The target is an SRPBCC family protein from Leotiomycetes.

Target sequence: MTANTQIEIEASPEEVKNVFFDFPNWREIKNDMIKTVARLPGHAEGPIQKGEKLAVNFRGVNSQVTVLENSPSEFKWRGDTLYVMSGEHSFRFEPSKTTPGGTTFYNSEEPFRLSILVMKLLPATTMFNQFCKDFKARVESVKQEGTKF

Starting binder: MDEEAKQAIKRWKQIAKMLRERSSSPKVKRVVDALEKLAEELEAKGDATAEEIDEAFFEVFEKILEEQ

Predicted structure:
Amino acid sequence: MTANTQIEIEASPEEVKNVFFDFPNWREIKNDMIKTVARLPGHAEGPIQKGEKLAVNFRGVNSQVTVLENSPSEFKWRGDTLYVMSGEHSFRFEPSKTTPGGTTFYNSEEPFRLSILVMKLLPATTMFNQFCKDFKARVESVKQEGTKF
Amino acid sequence: MDEEAKQAIKRWKQIAKMLRERSSSPKVKRVVDALEKLAEELEAKGDATAEEIDEAFFEVFEKILEEQ
């Protein structure tokens, strides 16, 4: 079982990623699925590296994830909260083939154990689509403010 | 009960709360009620490890989902 959603964002991959990795302002996305993301106290200086742990609040549940990938086009983590909440969540930032100067943003998860059970009870696609919409709106709002000058 | 076990129960209570807030379906209600009851039982007994706690919650959750 895999949940896959995508959305077209009217901003370059670089602009989209600048908003995505601005973790202190993550709450401005105003999304109920992923409410906060934060690097842990004492994290290494510089960019997030493979193996770094992050604090993530999923739908009101405090979780920890391990970064599996942080490449130019993909950010992926694995849920670490209890051995039973392992899922691999991927965000991809691809230059759009249909939106000039834009990004195709992918939001997907390969669920494991607990996430499988939760997804049987709650509509995963609707929730993932809502994140895409909220994130798109945030990115485009930030971009509009920046282009005023 | 050790700190890891306490945190495991706390996280399962958060999961139950999340489910209750996001659905009114009878099956979700049965899952939530069972998770909350199990949390109380495990807290009262106080001798389970975090791993035993997680497996107990998983068994209850899976059993209810397999019911018609």

Every structure and binding outcome here is predicted by computation, and none has been measured.

## Mutant 1

Arg11→Leu with Met18→Phe comes out behind the starting binder in the prediction. Both swaps lie in helix 1. Leu11 touches target Leu82 as arginine did, while Phe18 keeps methionine's contact with target Arg59 and adds Leu122. These contacts do not explain the setback.

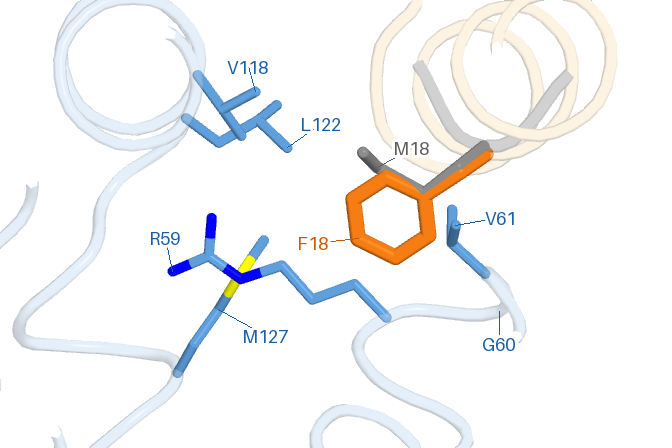
Binder Met18→Phe near target Arg59 and Leu122, with the old side chain gray, the new one orange and target residues blue. Each close-up shows one of several predicted models, with close polar atoms joined by dashes; some don't hold up in repeat predictions, and the text doesn't count them.

## Mutant 2

With Gln14→Asn and Phe58→Tyr, predicted binding is reduced. In helix 1, Gln14 rests against target Val61 and hydrogen-bonds to the backbone of Asn62, a bond the shorter asparagine apparently cannot reach. In helix 3, Tyr58 retains target Arg113 and Leu117 but gives up Val84 and Leu114, whose nonpolar surfaces may suit a hydroxyl poorly.

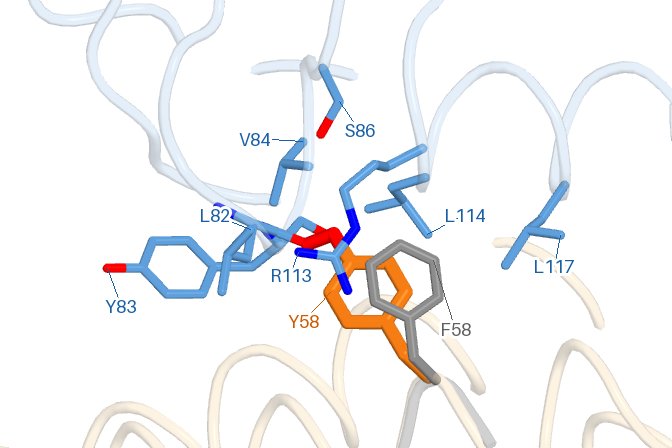
Binder Phe58→Tyr with target Val84, Arg113, Leu114 and Leu117.

## Mutant 3

Ala8→Leu plus Phe61→Ile is computed to be strongly unfavorable. In the incumbent, still the starting design, Ala8 of helix 1 only grazes target Leu82, and Phe61 of helix 3 covers target Leu117 and Leu121. The mutant cannot be placed reliably, so crowding at position 8 and lost coverage at 61 are only possibilities.

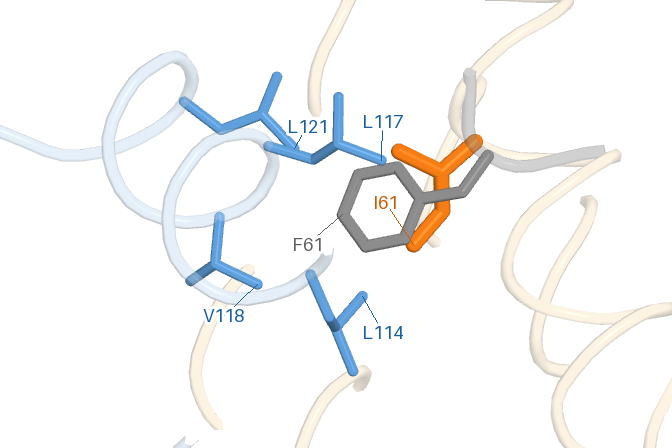
Binder Phe61→Ile beside target Leu114, Leu117, Val118 and Leu121.

## Mutant 4

The pair Arg11→Asn and Phe58→Lys is far inferior by the score. It replaces the side chains that met target Leu82 and the patch of Val84, Arg113, Leu114 and Leu117. No dependable complex emerges, but lysine would plausibly be costly among nonpolar groups and beside a positive arginine.

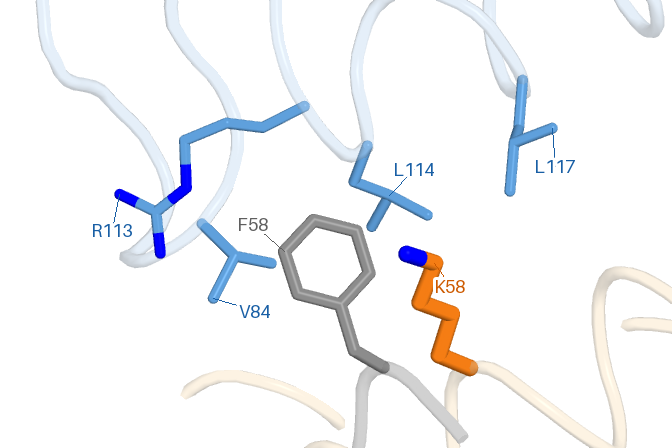
Binder Phe58→Lys with target Val84, Arg113, Leu114 and Leu117.

## Mutant 5

A binder carrying Ile15→Trp and Val28→Met is predicted to bind much more weakly. Ile15 in helix 1 originally sits against target Val61 and Leu114, and Val28 in helix 2 against target Leu121. Both replacements are larger and may overfill their spaces, though the model is too uncertain to show this.

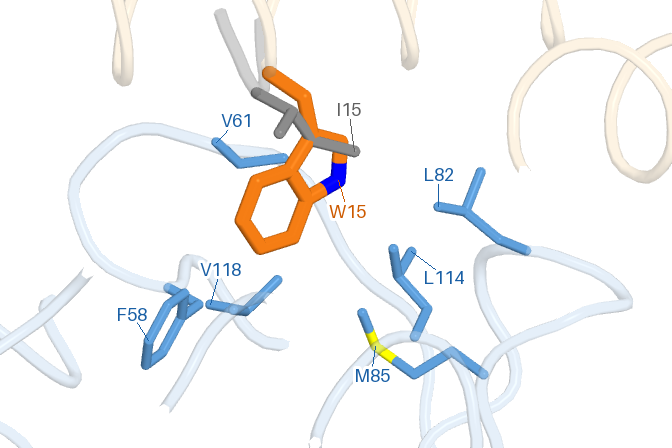
Binder Ile15→Trp near target Val61, Leu82 and Leu114.

## Mutant 6

Arg22→Tyr and Glu51→Ser leave predicted binding essentially unchanged, and the incumbent stays. In helix 1, Arg22 holds a positive charge near target Lys35 and Arg59. Tyrosine removes that charge and lies against target Leu122, Pro123 and Met127. In helix 3, however, Ser51 loses glutamate's contact with target Tyr83, so a gain and a loss may cancel.

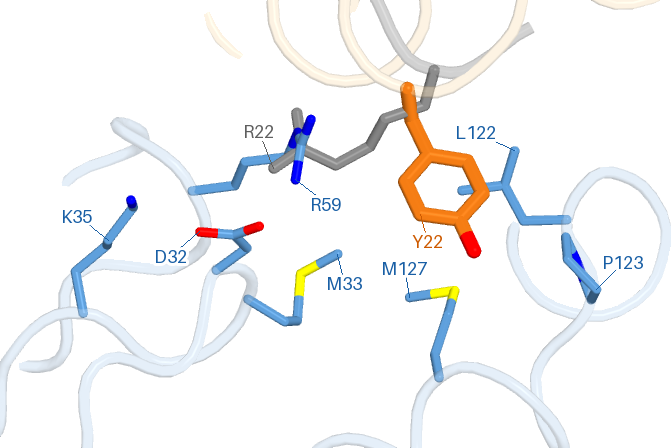
Binder Arg22→Tyr among target Lys35, Arg59, Leu122, Pro123 and Met127.

## Mutant 7

Combining Glu55→Asp with Phe58→Tyr is computed to be unfavorable. Glu55 in helix 3 forms a salt bridge with target Arg113, whereas aspartate, one carbon shorter, finds no steady partner. Tyr58 keeps target Leu114 this time but again loses Val84. Either swap could account for the decline.

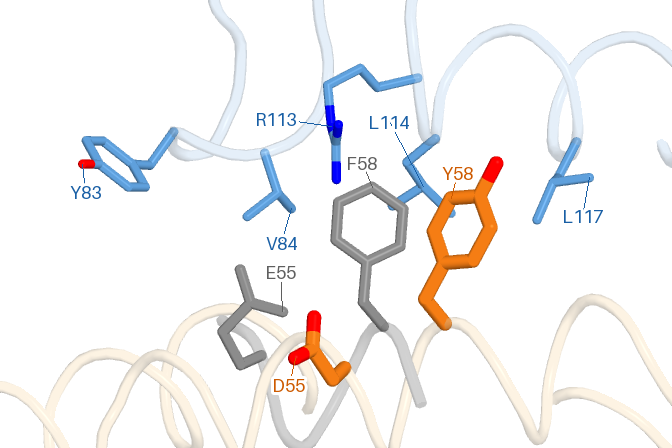
Binder Glu55→Asp and Phe58→Tyr near target Val84, Arg113 and Leu114.

## Mutant 8

Val31→Phe with Phe61→Ile falls far behind in the prediction. Val31 of helix 2 and Phe61 both meet target Leu121 in the incumbent, and the mutant has no trustworthy placement. A ring added at position 31 apparently cannot stand in for the one removed at 61, and may itself crowd the helices.

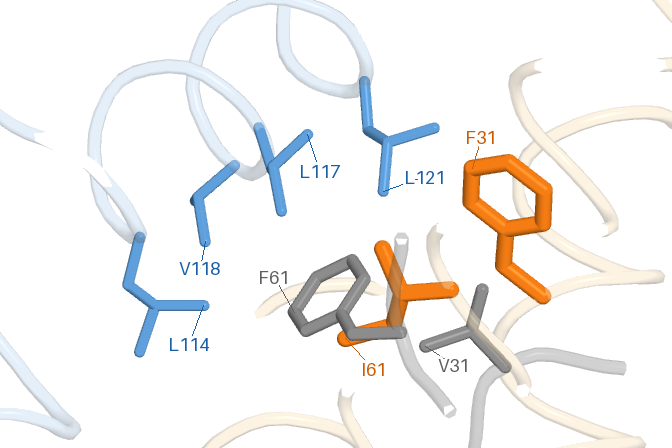
Binder Val31→Phe and Phe61→Ile beside target Leu117 and Leu121.

## Mutant 9

Predicted binding is sharply reduced by Lys27→Val and Glu62→Tyr. Although charged, both original residues lean on target leucines, Lys27 of helix 2 on Leu121 and Glu62 of helix 3 on Leu117. Their carbon stems may provide packing while their tips stay in water. The new arrangement is too uncertain to reveal the cause.

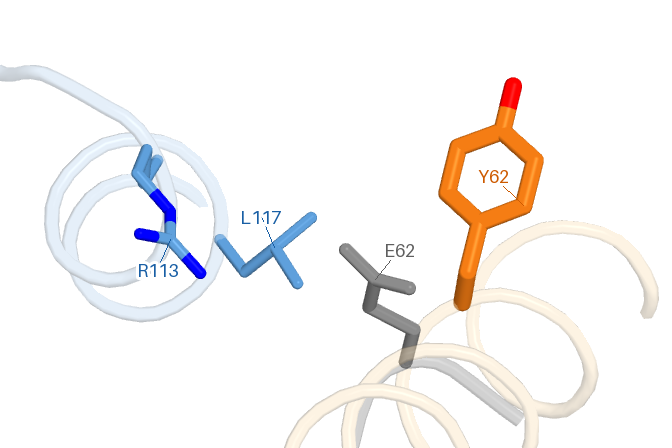
Binder Glu62→Tyr with target Arg113 and Leu117.

## Mutant 10

Gln14→Met alongside Ile15→Met is markedly inferior by the score. The original neighbors both touch target Val61, and no reliable binding mode is found once they are replaced. Methionine cannot reproduce glutamine's hydrogen bond to target Asn62, and its flexibility may make it a poor substitute for branched isoleucine.

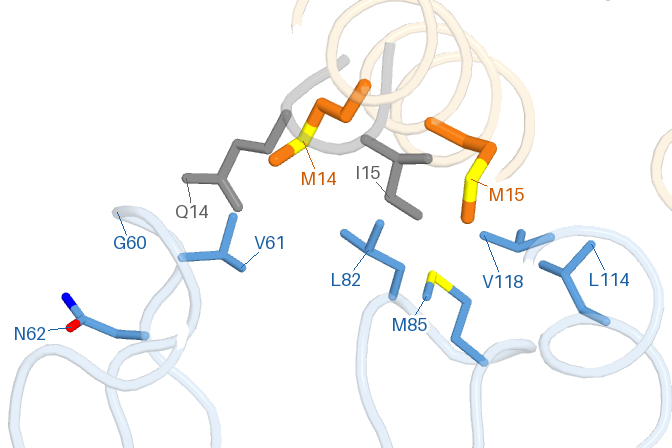
Binder Gln14→Met and Ile15→Met near target Val61, Asn62 and Leu114.

## Mutant 11

Together, Phe61→Val and Leu65→Phe are computed to be highly unfavorable. A turn apart on helix 3, the original residues share target Leu117 and Leu121, with Leu65 also reaching Lys120. Moving bulk toward the binder's end may spoil the fit against this target helix, although the new contacts cannot be assigned with confidence.

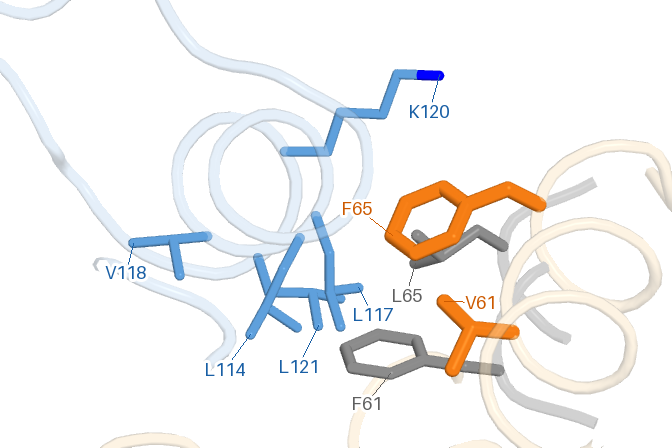
Binder Phe61→Val and Leu65→Phe beside target Leu117, Lys120 and Leu121.

## Mutant 12

Arg22→Glu with Leu65→Val comes out far ahead in the prediction, and both swaps pass into the new incumbent. Where Arg22 faced like charges on target Lys35 and Arg59, Glu22 makes a salt bridge to Arg59 and still touches Leu122. Val65 keeps leucine's target partners, Leu117, Lys120 and Leu121.

Elsewhere, binder Glu4 and Asp54 gain hydrogen bonds to target Tyr83, and binder Met18 reaches target Leu122. Binder Ile15 and Val31 lose target Leu114 and Leu121, respectively. Turning repulsion into attraction is a plausible reason for the gain, but neither swap is tested alone.

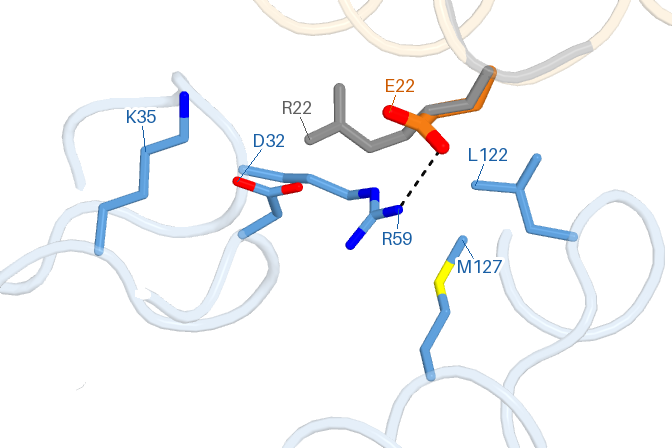
Binder Arg22→Glu with target Lys35, Arg59 and Leu122.

## Mutant 13

Against the new incumbent, Gln14→Asn and Asp54→Met greatly reduce predicted binding. Asn14 again lacks the bond to target Asn62 and only brushes Val61. Asp54 in helix 3 had bonded to the backbone of target Tyr83 while touching Leu82 through Val84, and methionine holds none of these. Losing backbone anchors on two helices probably loosens the interface.

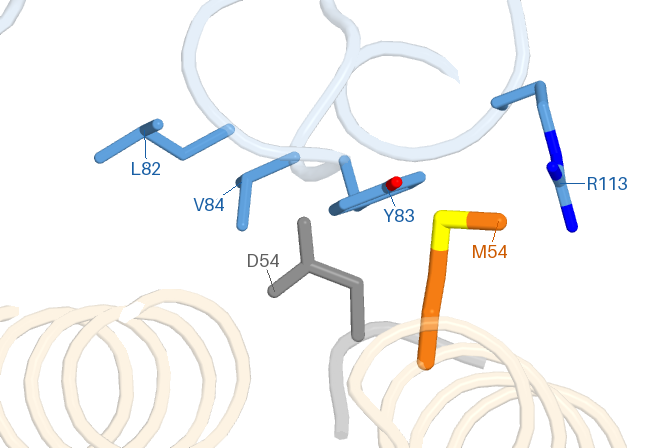
Binder Asp54→Met near target Leu82, Tyr83 and Val84.

## Mutant 14

The mutant with Glu55→Tyr and Phe61→Val is predicted to bind more weakly. Tyr55 trades the salt bridge with target Arg113 for contact with Val84. In this incumbent Phe61 spans target Leu114, Leu117, Val118 and Leu121, of which valine reaches only Leu117. The tyrosine's new packing seems too little to repay these losses.

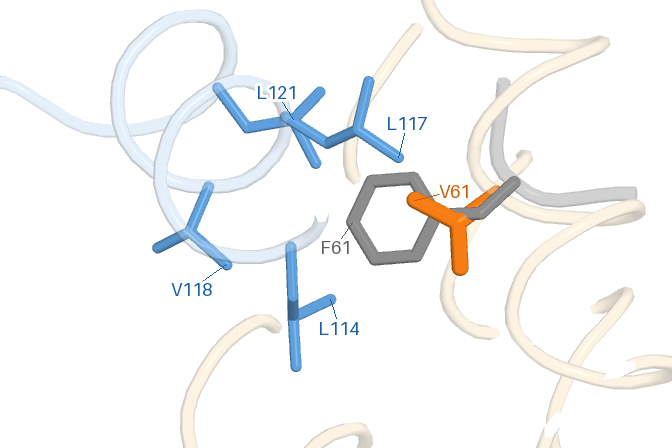
Binder Phe61→Val with target Leu114, Leu117, Val118 and Leu121.

## Mutant 15

Gln14→Trp plus Phe58→Met is far inferior to the incumbent by the score. Trp14 keeps target Val61 and adds Leu82 but forfeits the Asn62 hydrogen bond. Met58 retains only target Leu114, leaving Val84, Arg113 and Leu117. Binder Glu4 also loses its bond to target Tyr83, suggesting a disturbance beyond the swapped sites.

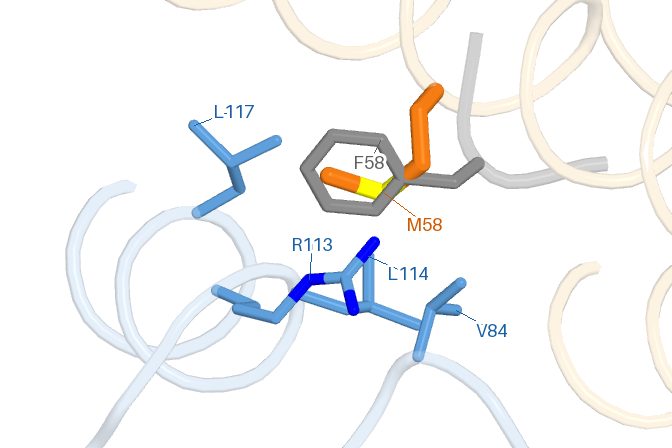
Binder Phe58→Met among target Val84, Arg113, Leu114 and Leu117.

## Mutant 16

With Arg11→Phe and Phe58→Leu, predicted binding is improved, and both swaps are kept. Arg11 touched target Thr81 and Leu82, while Phe11 meets Val61, Thr81, Val84 and Leu114, a largely nonpolar surface that should suit a ring. Leu58 gives up target Leu117 but holds Val84, Arg113 and Leu114.

Binder Ile15 also regains target Leu114, and binder Glu62 forms a salt bridge with target Arg113. The smaller residue at 58 may make room for the ring at 11, though their contributions cannot be separated.

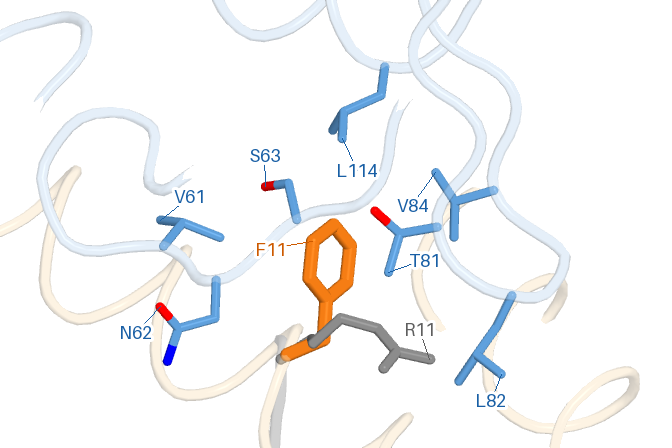
Binder Arg11→Phe with target Val61, Thr81, Val84 and Leu114.

## The resulting design

Mutant 16 is the best design overall, and its Arg11→Phe, Arg22→Glu, Phe58→Leu and Leu65→Val swaps together put it far ahead of the start in the prediction.

Final sequence: MDEEAKQAIKFWKQIAKMLREESSSPKVKRVVDALEKLAEELEAKGDATAEEIDEAFLEVFEKIVEEQ

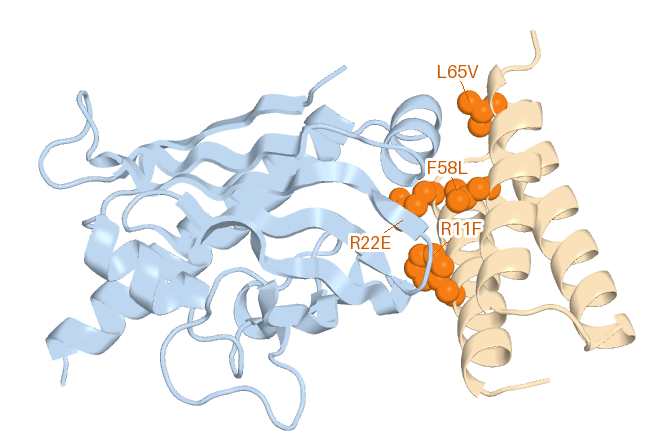
The whole final complex, with the target pale blue, the binder pale orange and side chains that differ from the start as orange spheres.

The predictions favor a nonpolar center with polar anchors around it, though paired swaps make each positional preference an inference. Binder Phe11, Trp12, Ile15 and Leu58 together cover target Val61, Val84 and Leu114. Binder Phe61 spreads across the target helix from Leu114 to Leu121, and valine suffices beside it at 65.

Around that center, the favored binder has an acid at 22 for target Arg59, and glutamates at 55 and 62 for target Arg113. It keeps Gln14 and Asp54 for hydrogen bonds to the target backbone at Asn62 and Tyr83.

The computed results argue against replacing those anchors, shrinking binder Phe61, or adding bulk at binder positions 8, 15, 28, 31 and 65. They also discourage a positive charge at 22. At 58, they favor leucine or phenylalanine, which keep contact with target Val84, over tyrosine, methionine or lysine.